# Side-chain replacements in a minibinder for a DUF2383 protein

The binder covers a largely helical surface of a DUF2383 domain-containing protein from Rhodobacterales, where nonpolar side chains and glycines lie alongside an arginine. Structures and effects on binding all come from computation, not from measurement.

Target sequence: MSQRLNNLNTIVAVLKSGAEFYRKASRATGKTELESLFIEHAELREKVAVELSELIDEAGHEPAEASTVEQGRAHLTRIGTIFNDRDDTLVSGLEEHEDRTLAAFREAIQHRDNERDKPMLESYMQMFQHSHDKMRALKQAA

Starting binder, 80 residues: HPMTEEERKRERRREEILSALSFLAEFTSLLRRKLEEEERRTGGSGDSAAVIELRADLTDNRAAIAKARKELARVEAEAQ

This is the structural model for those sequences.
């Protein structure tokens, strides 16, 4: 698989794990407003992951599954809720995941093999930057 | 004699902590494998972003294990 498609698949893996993380967090929180926000964030990730997966599949390659390292990090956050405030721990772990999501987009955008993908990736990254800003605001308000 | 509600709650918490420790052991193994792969790719020069992140994950994992073991000891002492 080309380096271009490898970079896109890295994003797909992070988005799939992020959607899973947000959906699990939506079931774990006791606050209706957080539940709704987490579902909204999961849906954004699912939509973009589907769009990128279709592009990769059309190029004749296998779309990635969720990132196993990110799944582990999400589970580590869940373990943290055993010992710490549940919602603060969830929000902090989700915000950290979003930092890594943005980093994956930046790495692909800066790669010479993804020049043709740059306008699309910048458009997606703008949406995820907004998502991250909301989570950072929640973390700071705690 | 059937377990009391307090005993049931304590047993559920004990099982939760043991499950967390089992996962943390698996995640430690995964992280070590990924770190070895990344160090081979870079020739062992270190300080790539991936290596730094994986080492931080291992540090966090060790802290989580220590915390879970401490809480397990508390729960087991309460059962005495």
């Amino acid at each position: 698989m080309s380096q271009r498609l490898n970079n896109l698949n890295t994003i797909v893996a992070v988005l799939k794990s992020g959607a899973e993380f947000y959906r699990k967090a939506s079931r774990a929180t006791g606050k209706t407003e957080l539940e709704s926000l987490f579902i909204e964030h999961a849906e954004l990730r699912e939509k973009v992951a589907v769009e990128l997966s279709e592009l990769i599949d059309e190029a004749g390659h296998e779309p990635a599954e969720a990132s196993t390292v990110e799944q582990g990090r999400a589970h580590l956050t869940r373990i943290g809720t055993i010992f710490n405030d549940r919602d603060d721990t969830l929000v902090s772990g989700l915000e950290e995941h979003e930092d890594r999501t943005l980093a994956a987009f930046r790495e692909a955008i800066q790669h010479r093999d993804n020049e043709r993908d740059k306008p699309m990736l910048e458009s997606y990254m703008q949406m995820f930057q907004h998502s991250h800003d909301k989570m950072r605001a929640l973390k700071q308000a705690a | 004699h059937p377990m009391t509600e307090e005993e049931r709650k304590r047993e559920r918490r004990r099982e939760e902590i043991l499950s967390a420790l089992s996962f943390l052991a698996e995640f430690t193994s995964l992280l070590r494998r990924k770190l070895e792969e990344e160090e081979r790719r870079t020739g062992g020069s270190g300080d790539s972003a991936a290596v730094i992140e994986l080492r931080a994950d291992l540090t966090d994992n060790r802290a989580a294990i220590a915390k879970a073991r401490k809480e397990l000891a508390r729960v087991e002492a309460e059962a005495q």

The binder's first helix lays L30 and K34 near target V69, F27 and F23 over G72, and A20 and L24 against I79. Its second helix pairs D57 with target R73 and sets K67 and E71 against F83. Each variant is built on and compared with the reference, the best design so far, beginning with this one.

## L30->M

With L30->M, predicted binding stays about where it was. Leucine on the first helix rests against target T68 and V69, and methionine does the same. The site appears to accept either nonpolar shape, and the reference keeps L30.

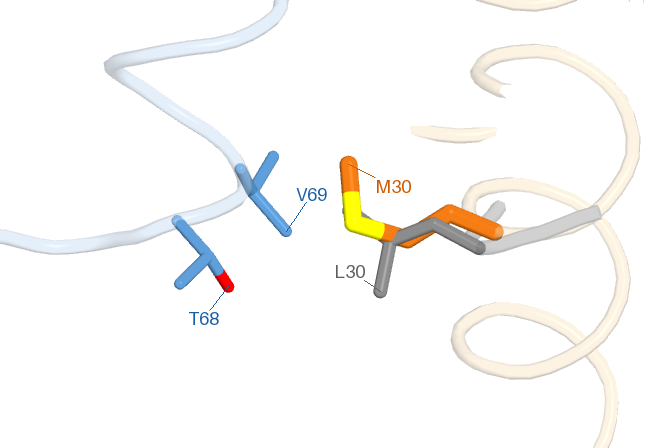
L30->M beside target T68 and V69, with the old side chain gray, the new one orange and target residues blue. These views use one predicted model apiece and draw its polar contacts as dashes; the description keeps to bonds found in a majority of the models.

## F23->N and K67->V

Against the reference, F23->N with K67->V is predicted to bind worse. F23 lies on target G72, H75 and I79, while K67 lies along F83 and hydrogen-bonds to N84. The variant has no reliable pose. Losing either the broad ring or lysine's reach could be responsible.

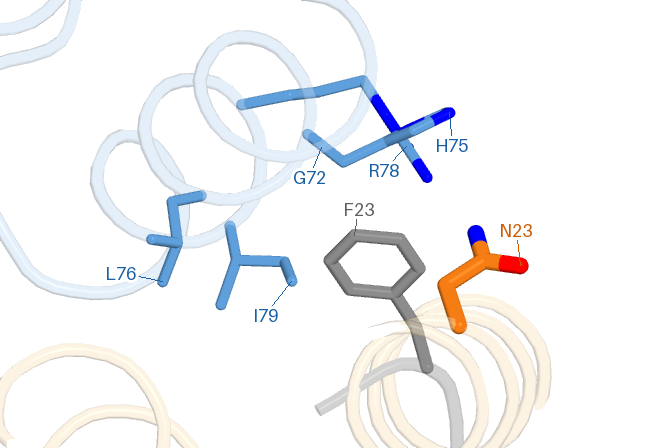
F23->N with target G72, H75, L76, R78 and I79.

## F27->L and D57->N

Predicted binding with F27->L and D57->N worsens. The pair removes the ring that covers target G72 and R73, along with the negative charge that forms a salt bridge to R73. The binder cannot be placed with confidence, and the two effects are not separated here.

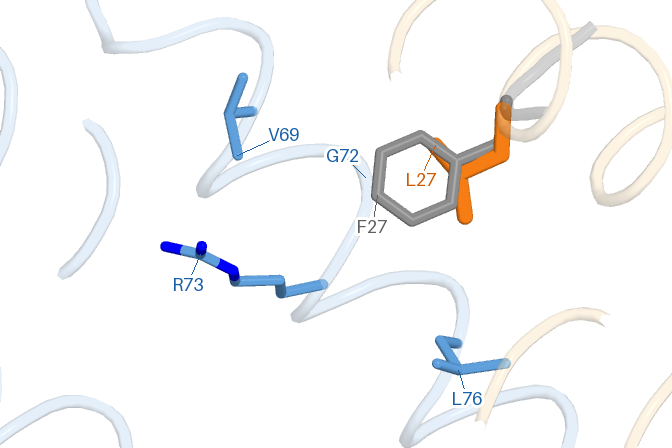
F27->L laid onto the earlier design's pose, with target V69, G72, R73 and L76.

## F27->V

When F27->V is introduced, the modelled complex is weaker. No dependable pose emerges. Glycine has no side chain, so target G72 probably leaves a shallow space that phenylalanine covers and valine is too short to reach.

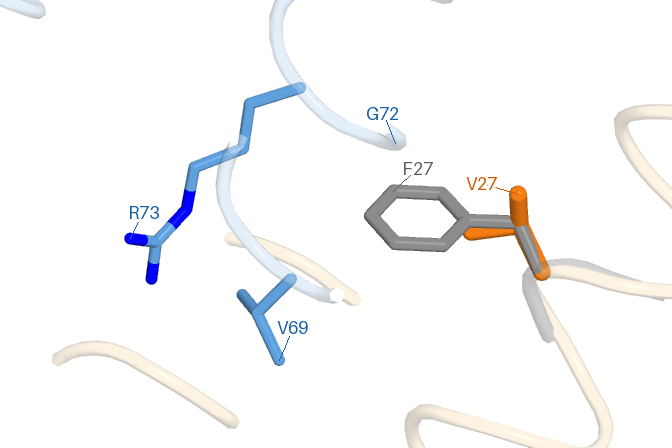
F27->V laid onto the earlier design's pose, with target V69, G72 and R73.

## D57->Q and E71->M

For D57->Q with E71->M, predicted binding gets worse. Glutamine cannot reproduce the charge pairing with target R73, and methionine replaces a glutamate that rests on F83. The pose is uncertain, so any benefit from a greasier side chain beside F83 cannot be judged.

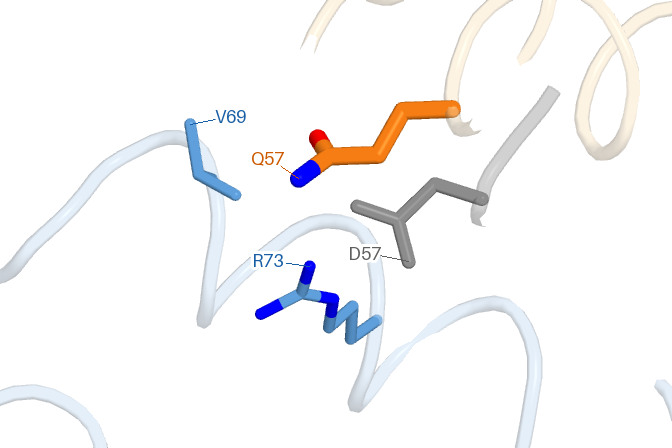
D57->Q with target V69 and R73.

## F27->L

F27->L alone ranks below the reference in predicted binding. Again there is no trustworthy pose, so this replacement causes a loss even with D57 intact. Nonpolar character seems insufficient over target G72 and R73, where the size and flat face of the ring may matter.

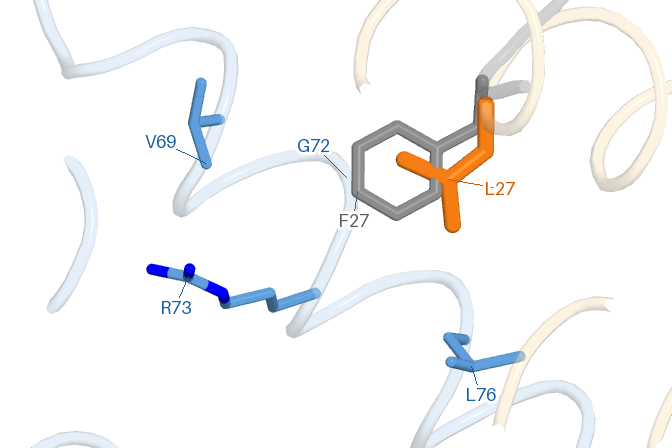
F27->L with target V69, G72, R73 and L76.

## F27->Y and D57->Q

Expected binding with F27->Y and D57->Q declines. Tyrosine keeps a ring at the position facing target G72 but adds a hydroxyl, while glutamine removes the charge opposite R73. With both changed and no settled pose, tyrosine's own suitability remains open.

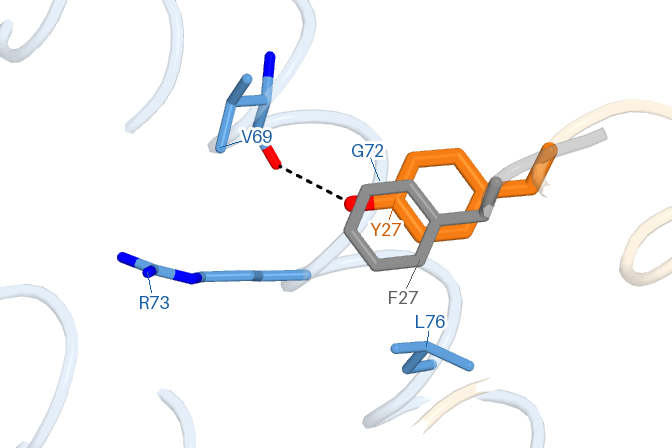
F27->Y with target V69, G72, R73 and L76.

## D57->E

Once D57->E is introduced, the predicted complex is weaker. Glutamate keeps the negative charge but carries it one carbon farther out, and the binder loses its well-defined placement. The salt bridge to target R73 probably depends on length as well as charge.

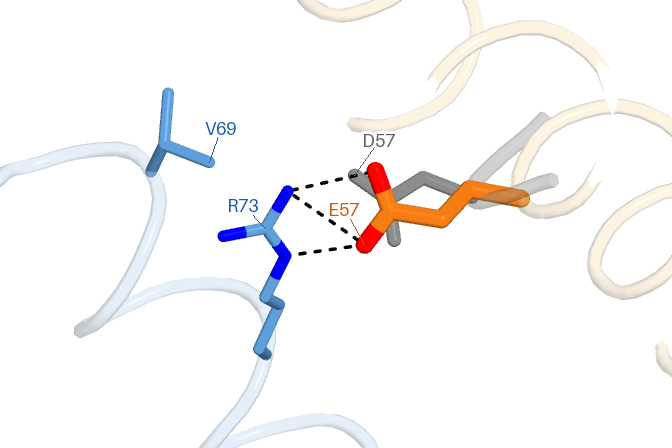
D57->E with target V69 and R73.

## F23->L and D57->N

With F23->L and D57->N, computed binding gets worse. The side chain covering target G72, H75 and I79 shrinks, and the partner of R73 becomes neutral. No reliable pose results. The loss fits the other D57 variants, although this pair does not isolate its cause.

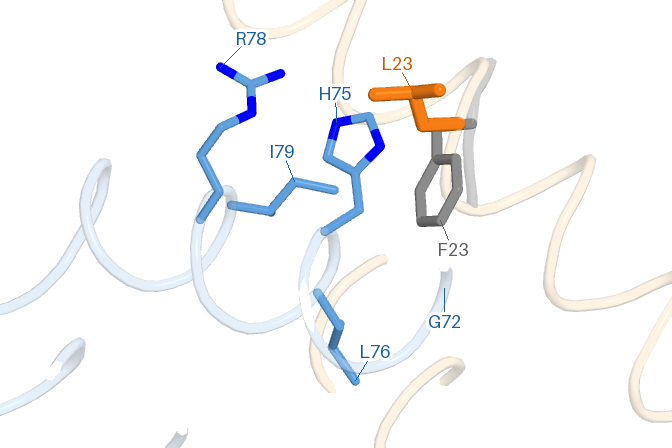
F23->L laid onto the earlier design's pose, with target G72, H75, L76, R78 and I79.

## E16->V

E16->V is predicted to be roughly equivalent to the reference. Both side chains on the first helix lean against target I82, which suggests that this contact uses glutamate's carbon chain and does not need its charge. E16 stays.

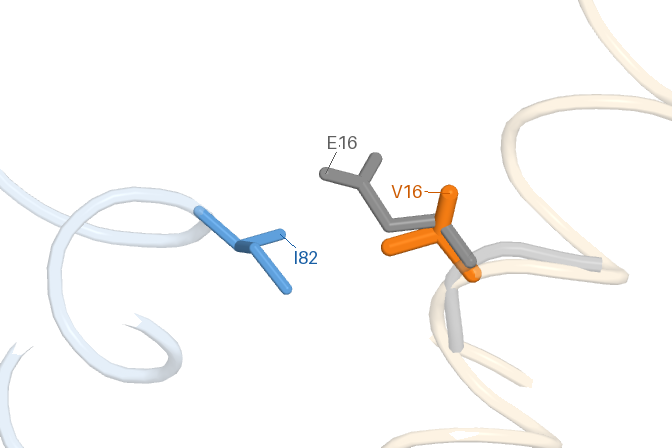
E16->V with target I82.

## E16->F and E53->D

Predicted binding with E16->F and E53->D holds. Phenylalanine keeps the contact with target I82 and extends to I79, while position 53 on the second helix only grazes R73 with either acid. The added contact brings no clear gain, and neither replacement is kept.

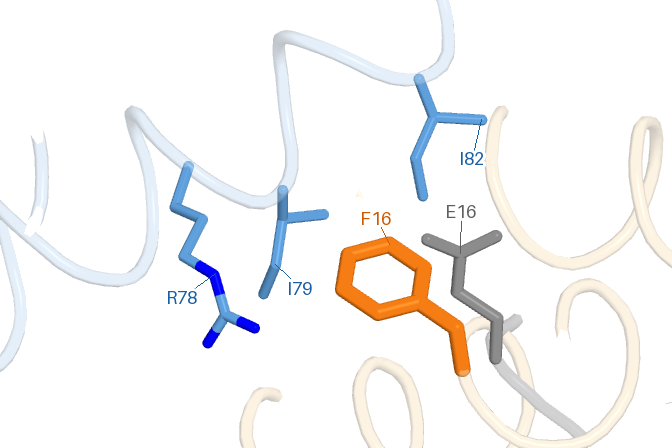
E16->F with target R78, I79 and I82.

## F27->A and E71->Y

When F27->A and E71->Y are introduced, the modelled complex is weaker. Alanine leaves only a methyl group facing target G72 and R73, and tyrosine replaces the glutamate beside F83. The pose is unresolved. Earlier results make the loss of F27 a likely cause, but tyrosine's effect is unknown.

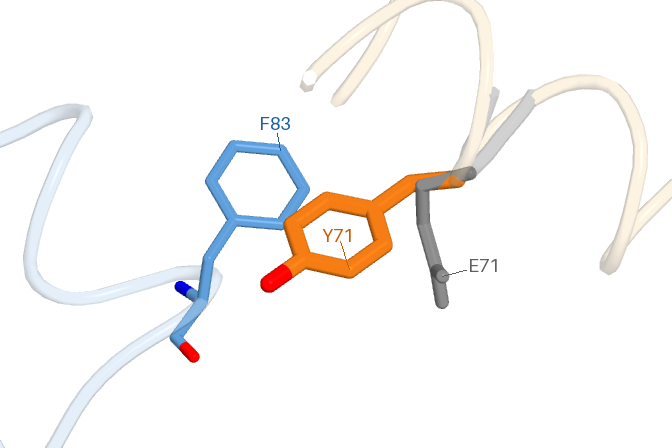
E71->Y laid onto the earlier design's pose, with target F83.

## F23->L and E53->D

For F23->L with E53->D, predicted binding is about unchanged. Leucine gives up the ring's packing on target G72, H75 and I79, merely brushing R78 and I79, while D53 stays marginal to R73. Elsewhere, binder F27 gains contact with L76, L54 meets V69, and R13 packs against I82 as E16 leaves it. These shifts may offset the loss. The starting design remains the reference.

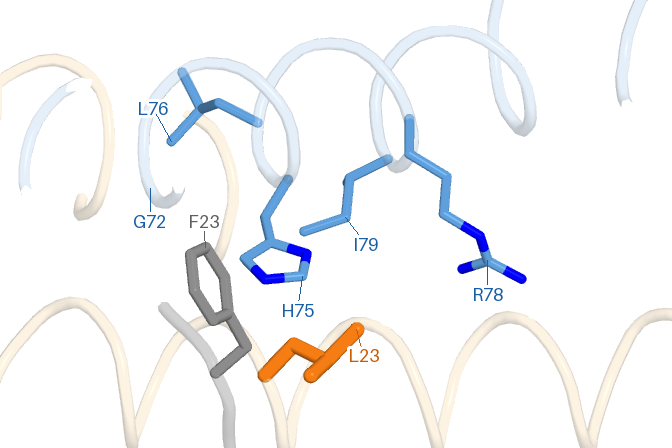
F23->L with target G72, H75, L76, R78 and I79.

## A64->Y

Compared with the reference, A64->Y is predicted to bind far better. Alanine on the second helix hardly reaches target L76, whereas tyrosine lies across L76, G80 and F83. The ring probably fills the space left open above the glycine, between larger nonpolar side chains. This variant becomes the reference.

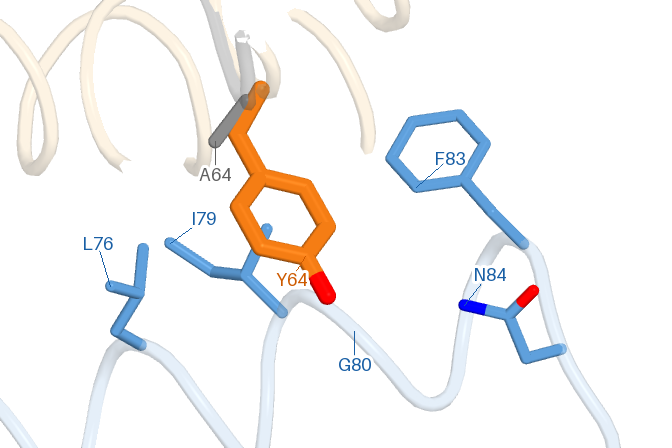
A64->Y with target L76, I79, G80, F83 and N84.

## F23->L

Predicted binding with F23->L, now alongside Y64, worsens sharply. Leucine again leaves target G72 and H75 and only skims R78 and I79. Binder F27 gains L76, but Y64 loses L76 and picks up I79. Leucine was tolerated alongside D53 and A64, so its cost seems to depend on context, perhaps here through unsettling the tyrosine. F23 stays.

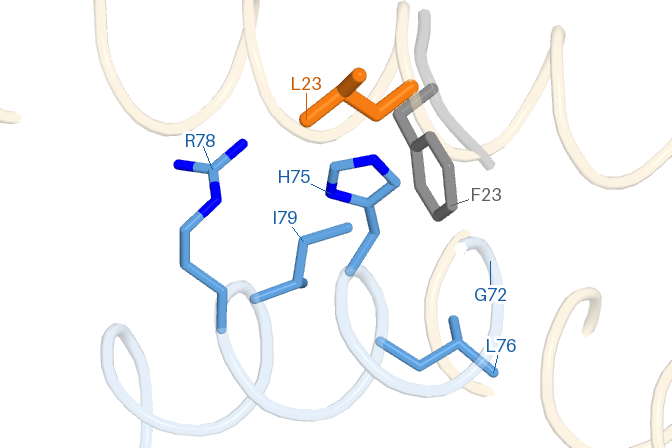
F23->L in the Y64 design, with target G72, H75, L76, R78 and I79.

## L24->I and K34->D

When L24->I and K34->D are introduced, the predicted complex is about as tight as before. Position 24 trades contact with target I79 for L76, remaining on nonpolar surface. The short aspartate at 34 scarcely meets V69, where lysine had rested. The pair is tolerated but not carried forward.

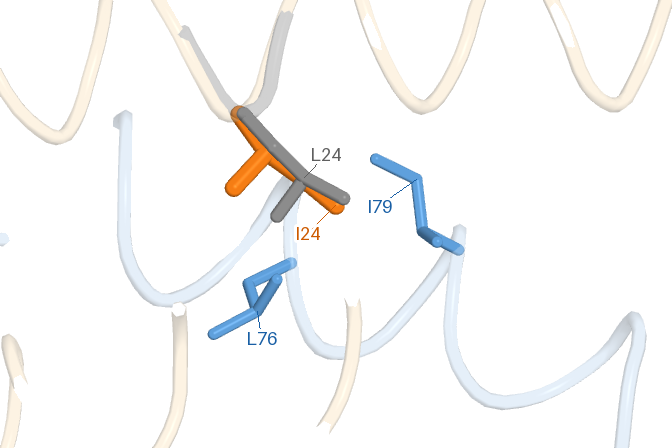
L24->I with target L76 and I79.

## E53->Q and D60->R

With E53->Q and D60->R, predicted binding gets better. Position 53 remains only lightly in touch with target R73 and R100. At 60, an aspartate that hardly reached L76 becomes an arginine that lies along it and forms a salt bridge with E96. Binder F27 also gains L76, while L30 loses T68. The contacts point to arginine's long chain and positive tip, though neither replacement is tested alone. Both enter the new reference.

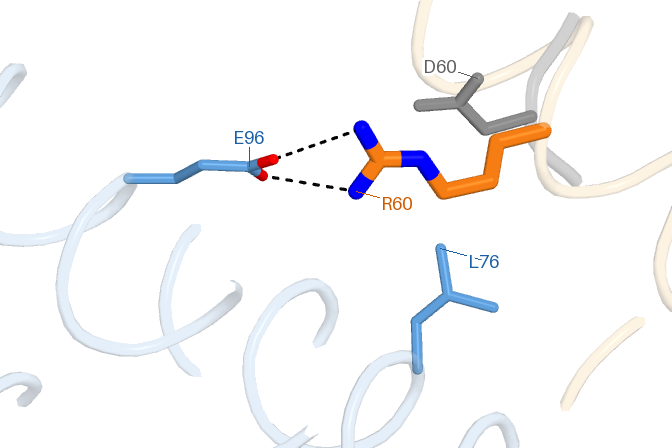
D60->R with target L76 and E96.

## Q53->F and D57->S

Relative to the reference, Q53->F with D57->S is predicted to bind far worse. Phenylalanine adds packing against target V69, R73 and R100, but serine offers R73 only a hydrogen bond in place of aspartate's packing and salt bridge. Binder L24 also loses I79, and F27 loses L76. The missing aspartate is a plausible cause, though the bulky ring may also displace the binder. Neither replacement is kept.

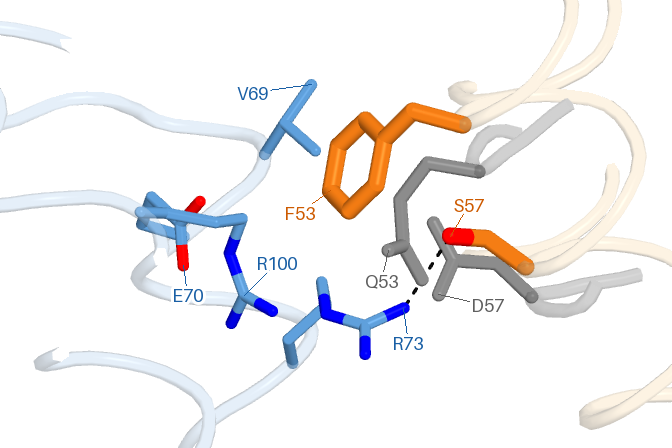
Q53->F and D57->S with target V69, E70, R73 and R100.

## D47->E

Expected binding with D47->E holds. This binder loop position makes no lasting contact with the target as either acid, so little change is unsurprising. D47 stays.

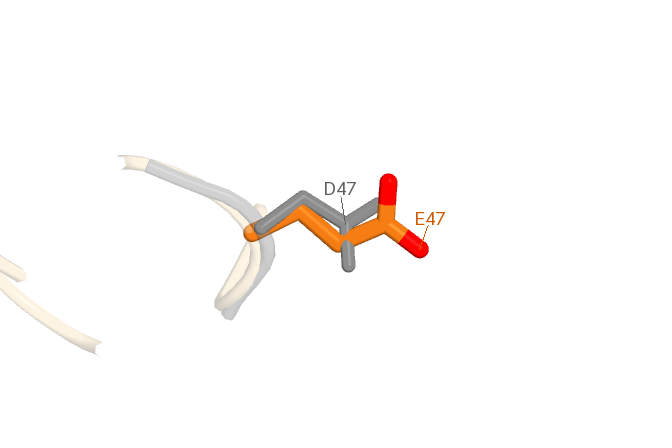
D47->E, with no target residue close enough to be drawn.

## The resulting design

The best design carries A64->Y, E53->Q and D60->R. It is predicted to bind far better than the starting binder, with a confidently modelled interface.

Final sequence: HPMTEEERKRERRREEILSALSFLAEFTSLLRRKLEEEERRTGGSGDSAAVIQLRADLTRNRAYIAKARKELARVEAEAQ

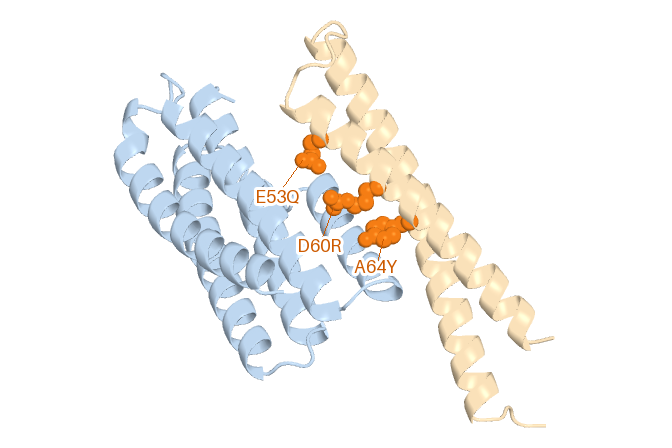
The whole final complex, with the target pale blue, the binder pale orange and side chains that differ from the start as orange spheres.

## What this target wants from a binder

The predictions favor aromatic rings over the target's helical glycines: binder F23 and F27 around G72, and Y64 across L76, G80 and F83. They also favor well-placed charges, with a short acid, D57, opposite target R73 and probably a long base, R60, reaching over L76 to E96. Around these, binder A20 and L24 meet target I79, while K67 and E71 rest on F83. Positions 16, 30 and 47 accept the alternatives tried without a clear gain.

The predictions argue against shrinking F27 or replacing D57, since every variant that does either fares worse, even one with glutamate at 57. Shrinking F23 is also unfavorable once Y64 is present. Extra contact alone does not ensure better predicted binding, and the clearest gain comes from covering open nonpolar surface while keeping the existing rings and salt bridge in place.